Q: What is the target?

A: A bacterial iron-only hydrogenase system regulator, or possibly one domain of it. The site is mostly helical, with neighbouring strands and a loop.

Q: The target sequence is MDLRIAIVGIIVEDIKVSDKVNEVLHEYSQYIEGRMGLPKVDENVNVISIVMKAPQDEISAMTGKIGMIENVNCKAVYSRA

The starting binder, a nanobody numbered sequentially, is QVQLVESGGGSVQAGGSLRLSCAASGSTLINYRIGWFRQAPGKEREGVAALLAKWGFSYYANSVKGRFTVSLDNAKNTVYLQMNSLKPEDTALYYCAAIALDRSGRFSPSNMDYWGQGTQVTVSA

The two are predicted to dock like this:
Amino acid sequence: MDLRIAIVGIIVEDIKVSDKVNEVLHEYSQYIEGRMGLPKVDENVNVISIVMKAPQDEISAMTGKIGMIENVNCKAVYSRA
Amino acid sequence: QVQLVESGGGSVQAGGSLRLSCAASGSTLINYRIGWFRQAPGKEREGVAALLAKWGFSYYANSVKGRFTVSLDNAKNTVYLQMNSLKPEDTALYYCAAIALDRSGRFSPSNMDYWGQGTQVTVSA
């Protein structure tokens, strides 16, 4: 199974859901090569940038779960295969 | 293309239960993020419950958590919304919607690829 590299951008627009986002990130921590978080980029806006190295299905699972959380957007940019 | 057809809406008194169904054709729901949205008169369409069917992950809006359950019957290619302990504020037109797993982004009304026609749920006091 081939590993992929992705940059995953996460915009959290409600501080009340930050714990839910972090819960999902913890579940995938074995695949996270790097993480940068910027709290209060604007009022009630936190930004998280993640570098992942993982099978495609794991990246899709993490981004799908996070993207279903209220007031959270989550998008991936993939390296070439 | 995926076609989605909702059913199971109706009228019920507060405290009652309803089960909504969303039957899909054209593709299998296991490959989608799928879920339920609702729109009350004069309000924006909002997410209610969602399912990442491939991994069995579900998400619920805080207003329905503990009362609603989303599930998939893969053999029937149908997603269900079991609604218990219904309240008048649950009154809305309920929509089934889907987006492919390989599309990233927010699970939101503006990002869905496919929509059902909607089914009305009315909860009287």

How do they meet?

A: The binder's CDR1 and CDR2 lie against the target from Asp57 to Glu70, while CDR3 reaches Gly67, Met68 and the strand from Val72 onward. All structures and outcomes here are computed, with no measurements behind them. Each mutant is compared with the parent, the best design so far.

Q: The first mutant pairs Y59T in CDR2 with S104P in CDR3. Tyr59 packs against the target's Met68, Ile69 and Glu70 and hydrogen-bonds to Glu70's backbone; Ser104 touches the target's Lys75. Is it predicted to be the better binder?

A: No, predicted worse, with no reliable pose. Threonine may lack tyrosine's reach, or proline may distort the loop.

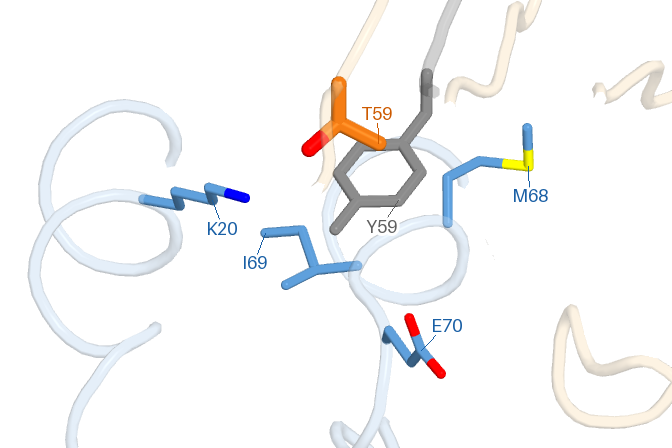
Y59T near the target's Met68, Ile69 and Glu70, with the old side chain gray, the new orange and target residues blue. Each close-up shows one of several predicted models, with close polar atoms joined by dashes; the description keeps to bonds found in a majority of the models.

Q: L52H comes with S104L. Leu52, in CDR2, rests on the target's Gly64 and Met68, and Ser104 on Lys75. Does predicted binding improve on the parent?

A: No, it declines, and the placement is uncertain. Polar histidine may suit that nonpolar patch poorly, though S104L could also be responsible.

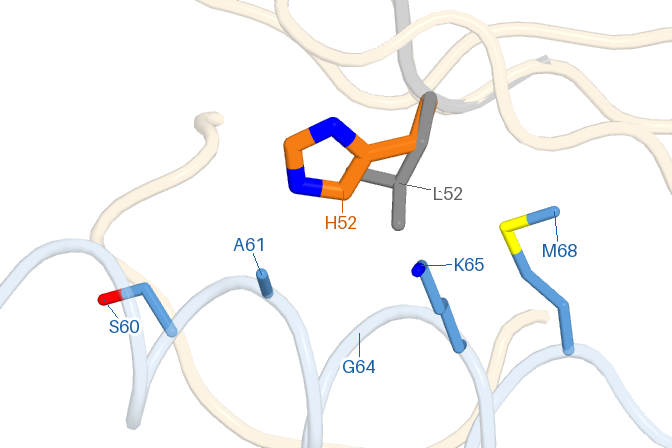
L52H overlaid on the parent's pose, beside the target's Gly64 and Met68.

Q: Tell me whether L52I alone, at that same Gly64 and Met68 contact, gains or loses predicted affinity.

A: Neither; it is about unchanged. Isoleucine keeps both contacts and adds the target's Lys65, while the binder's Lys54 and Trp55 lose hold of the target's Asp57. These changes may offset each other. Leu52 stays.

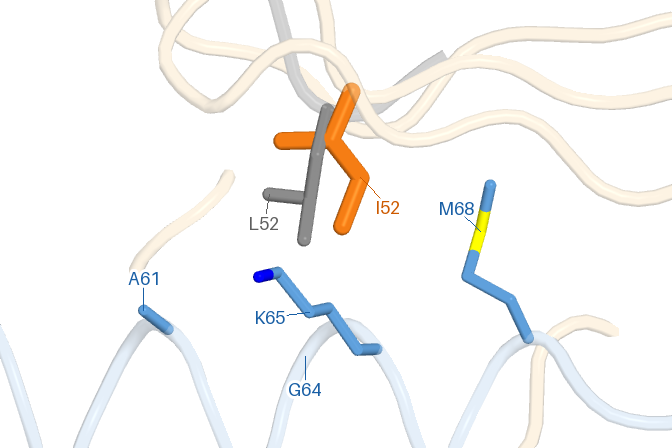
L52I with the target's Gly64, Lys65 and Met68.

Q: Gly105, in CDR3, makes a backbone-to-backbone hydrogen bond with the target's Cys74. Is G105L predicted to bind better?

A: No, worse, without a dependable pose. Such close backbone pairing may leave no room for a side chain, or require glycine's flexibility.

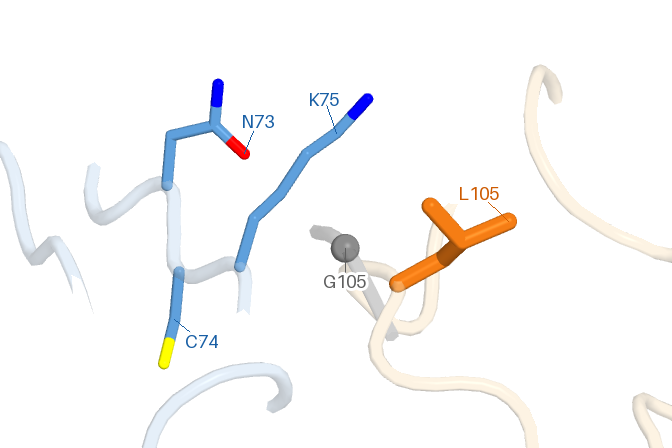
G105L beside the target's Asn73, Cys74 and Lys75.

Q: Arg33, in CDR1, and Leu52 both pack on the target's Gly64 and Met68. Do R33V and L52V together improve modelled binding?

A: No, it declines, and no clear arrangement emerges. Two shorter side chains probably leave Met68 poorly covered, but their effects cannot be separated.

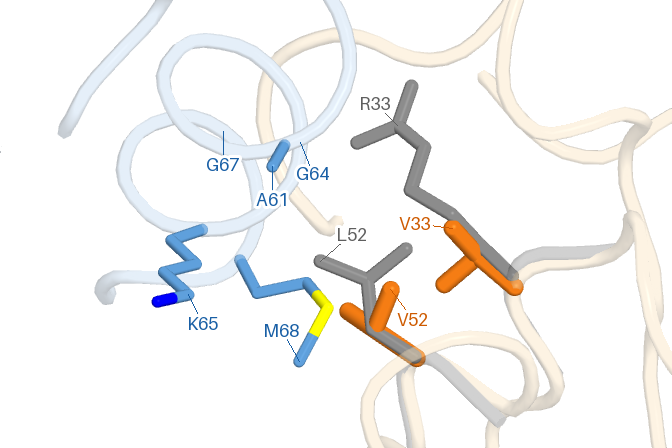
R33V and L52V overlaid on the parent's pose, near the target's Gly64 and Met68.

Q: Y59S and S104E replace the residues touching the target's Met68 to Glu70 and Lys75, respectively. Is affinity expected to rise or fall?

A: It is expected to fall, and the pose is unresolved. Glutamate could in principle pair with Lys75, but any benefit may be outweighed by losing the tyrosine ring.

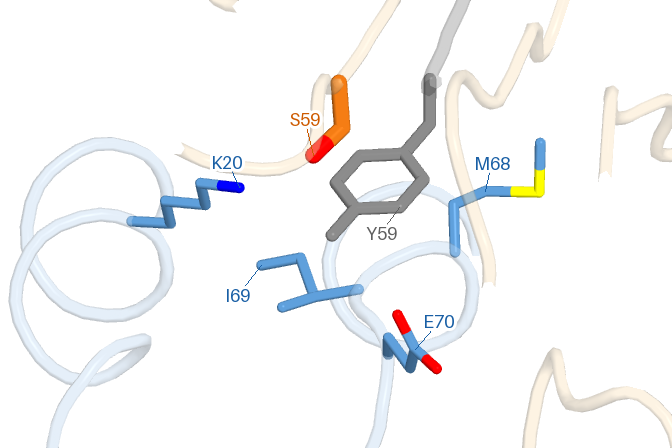
Y59S near the target's Met68, Ile69 and Glu70.

Q: Phe107, in CDR3, packs on the target's Met68 and bonds backbone to backbone with Gly67. Is F107N the better binder in the predictions?

A: No, it is predicted worse, with no trustworthy placement. Asparagine can offer the same backbone bond, so the loss probably lies in the ring's packing or its support of the loop.

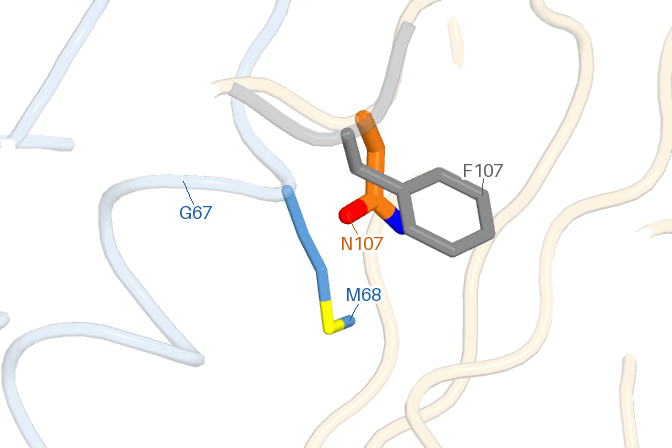
F107N beside the target's Gly67 and Met68.

Q: Next come L51M and G105A. Leu51, in CDR2, only grazes the target's Met68; Gly105 pairs with Cys74's backbone. Does computed binding improve?

A: No, it declines, and the binder finds no settled position. As with leucine, even a methyl group at 105 may be unwelcome, although L51M clouds that inference.

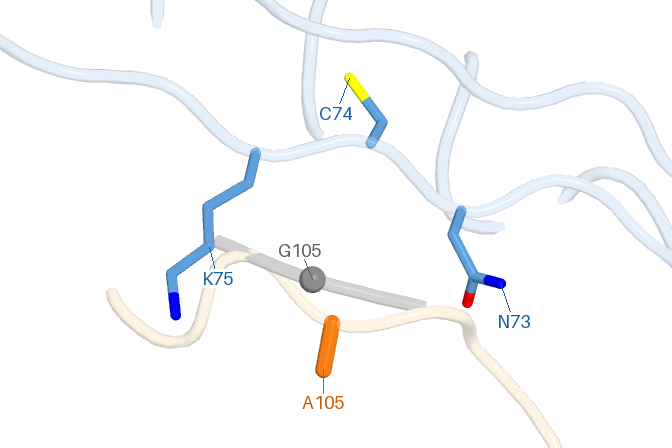
G105A near the target's Asn73, Cys74 and Lys75.

Q: Trp55, in CDR2, lies on the target's Asp57, Ser60 and Ala61. Does W55Y gain or lose predicted affinity?

A: Neither; it is comparable. Tyrosine packs on Ala61 and hydrogen-bonds to Asp57's backbone, and the binder's Arg106 gains a bond to the target's Asn71. Polar contacts seem to compensate for the smaller ring. The parent keeps Trp55.

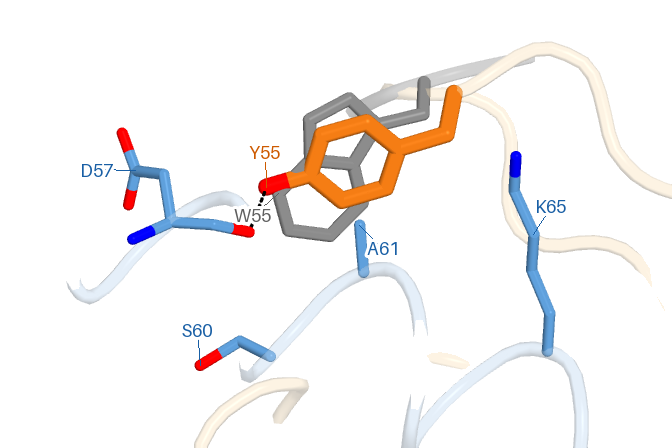
W55Y with the target's Asp57, Ser60 and Ala61.

Q: S58G changes a CDR2 residue that brushes the target's Met68, and F107S one that contacts Gly67 and Met68. Is this mutant predicted to bind better?

A: No, worse, with an uncertain pose. A small polar residue again replaces Phe107, which may suffice to explain it, though glycine could also loosen CDR2.

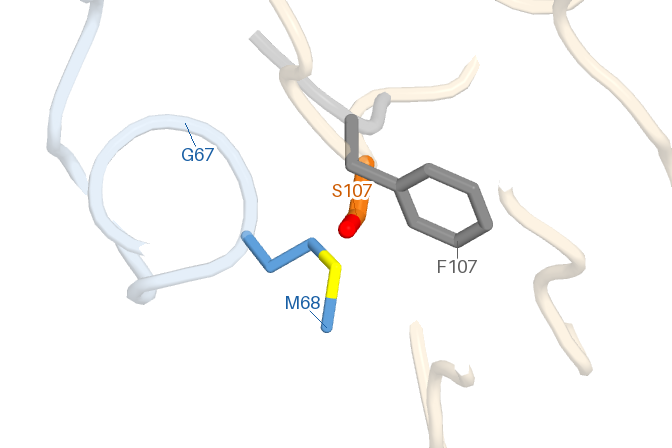
F107S overlaid on the parent's pose, by the target's Gly67 and Met68.

Q: Y59M alone replaces the tyrosine spanning the target's Met68 to Glu70. Does modelled binding improve?

A: No, it declines, leaving no convincing pose. Methionine is long and nonpolar but, like threonine and serine, lacks a ring carrying a distant hydroxyl. That combination appears to matter.

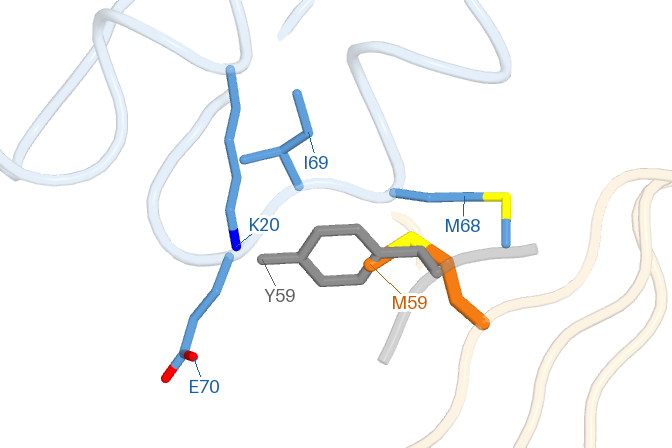
Y59M near the target's Met68, Ile69 and Glu70.

Q: Arg33 covers the target's Gly64 and Met68, and Trp55 covers Asp57, Ser60 and Ala61. Does R33S with W55I gain or lose predicted affinity?

A: It loses affinity in the prediction, and its placement is unclear. Both substitutions remove bulk from the target's helix, so either could weaken packing.

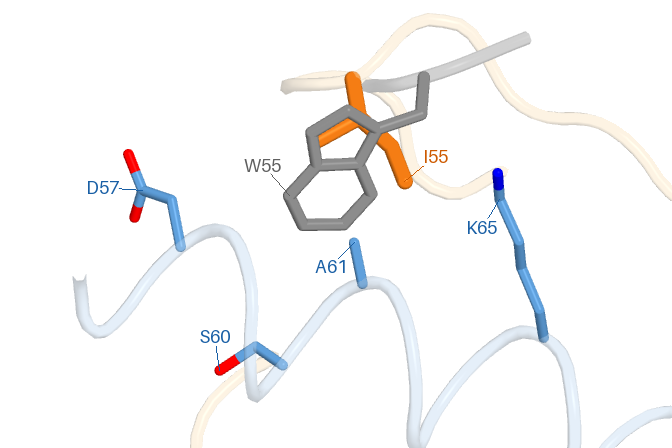
W55I beside the target's Asp57, Ser60 and Ala61.

Q: R33Y changes that same Gly64 and Met68 contact, and D102K changes a CDR3 residue with no steady partner. Is the pair predicted to bind better?

A: Yes, predicted better, and it becomes the parent. Tyr33 packs on the target's Met68, and Lys102 makes a backbone hydrogen bond with the target's Tyr78. The binder's Ser104 leaves Lys75 to bond with the target's Thr63 and the backbones of Ser60 and Gly64. The binder's Tyr59 loses its bond to Glu70's backbone, while framework Lys65 is no longer near the target's like-charged Lys20. An aromatic ring suits methionine, and CDR3 seems to resettle, but neither substitution can take sole credit.

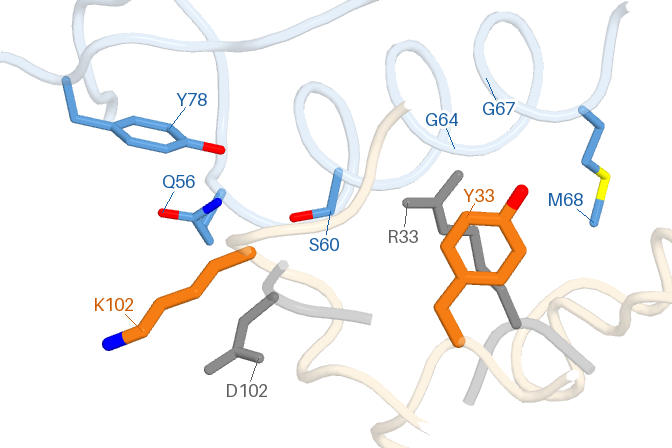
R33Y and D102K with the target's Gly64, Met68 and Tyr78.

Q: Ile99, in CDR3, has no steady target contact. Does I99V improve predicted binding over this parent?

A: Yes, it improves, and Val99 is carried forward. Valine makes no steady contact either, so the contacts do not explain it; an effect on loop shape is possible.

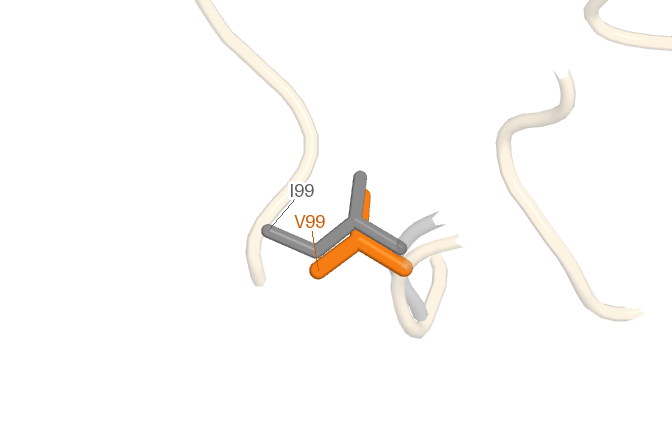
I99V, with no target residue close enough to draw.

Q: W55Y now comes with M112F. Trp55 is the ring over the target's helix at Ser60 and Ala61; Met112, in CDR3, has no steady partner. Is predicted affinity gained or lost?

A: The prediction is a gain, and both substitutions are kept. Tyr55 hydrogen-bonds to the target's Asp57 and packs on Asp57, Ser60 and Ala61. Phe112 has no lasting target contact, and the binder's Ser104 loses the three bonds it had acquired. W55Y alone was neutral earlier, so the gain may depend on Phe112 or the changed parent.

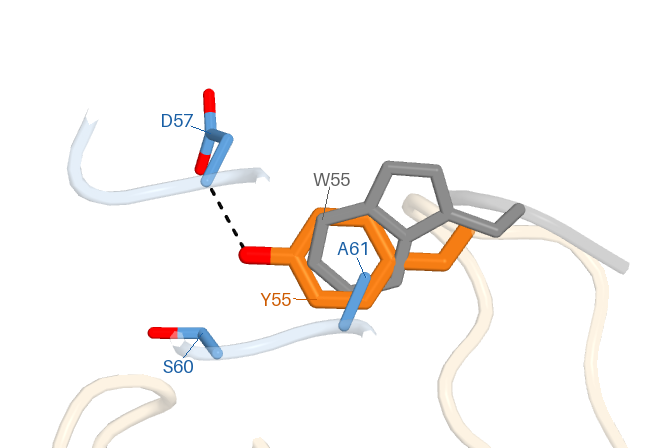
W55Y against the target's Asp57, Ser60 and Ala61.

Q: K102I comes with G105S. Lys102 packs on the target's Tyr78 and makes a backbone bond with it; Gly105 now lightly touches the target's Thr63, Gly64, Gly67, Met68 and Cys74. Is this the better binder as modelled?

A: No, it is predicted far worse, with no reliable pose. Serine may crowd a tight spot, consistent with the other replacements of Gly105, while branched isoleucine may disturb the Tyr78 contact.

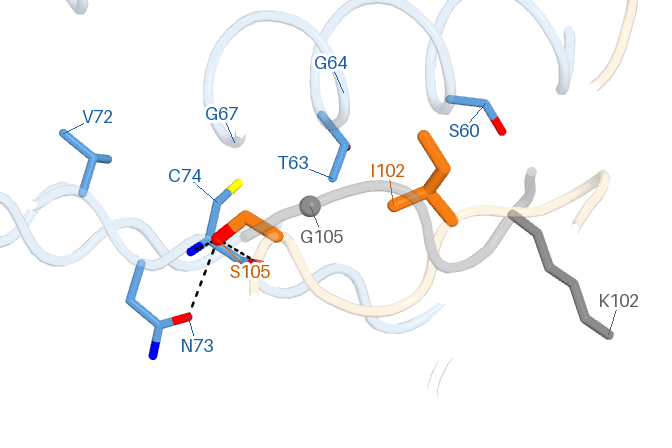
G105S and K102I near the target's Thr63, Gly64, Gly67 and Cys74.

Q: Which design is best overall?

A: The one carrying R33Y, W55Y, I99V, D102K and M112F. It is predicted to bind far better than the start, with a confidently modelled interface.

Its sequence is QVQLVESGGGSVQAGGSLRLSCAASGSTLINYYIGWFRQAPGKEREGVAALLAKYGFSYYANSVKGRFTVSLDNAKNTVYLQMNSLKPEDTALYYCAAVALKRSGRFSPSNFDYWGQGTQVTVSA

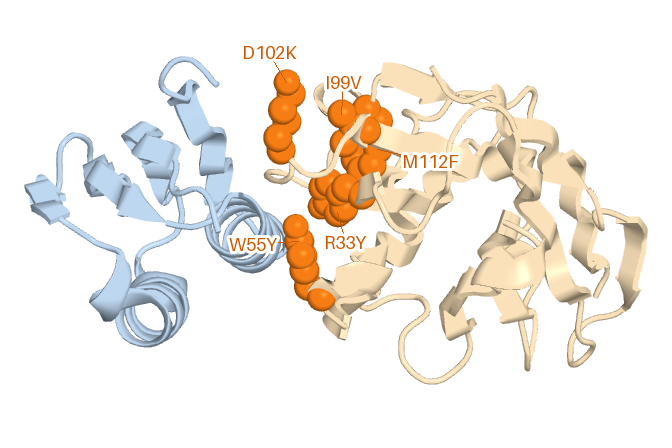
The final complex, target pale blue and binder pale orange, with side chains that differ from the start as orange spheres.

Q: What does this target want from a binder?

A: The predictions favor aromatic and nonpolar cover for the target's Met68, supplied by the binder's Tyr33, Leu52, Phe57 and Tyr59, with isoleucine tolerated at 52. Polar contacts flank that patch: the binder's Lys54 forms a salt bridge with Asp57, Tyr55 hydrogen-bonds to Asp57, and Tyr59 to Glu70.

In CDR3, the binder's Leu101, Lys102, Ser104 and Phe107 make hydrogen bonds involving backbone with the target's Ser60, Tyr78, Thr63 and Gly67, respectively, and Arg106 packs on Asn73. Val99 and Phe112 belong to the favored design despite lacking steady contacts.

The predictions argue against adding a side chain at binder position 105 or giving up the rings at 59 and 107. Less certainly, since those substitutions came in pairs, they disfavor small residues at 33, valine or histidine at 52, and a nonaromatic residue at 55.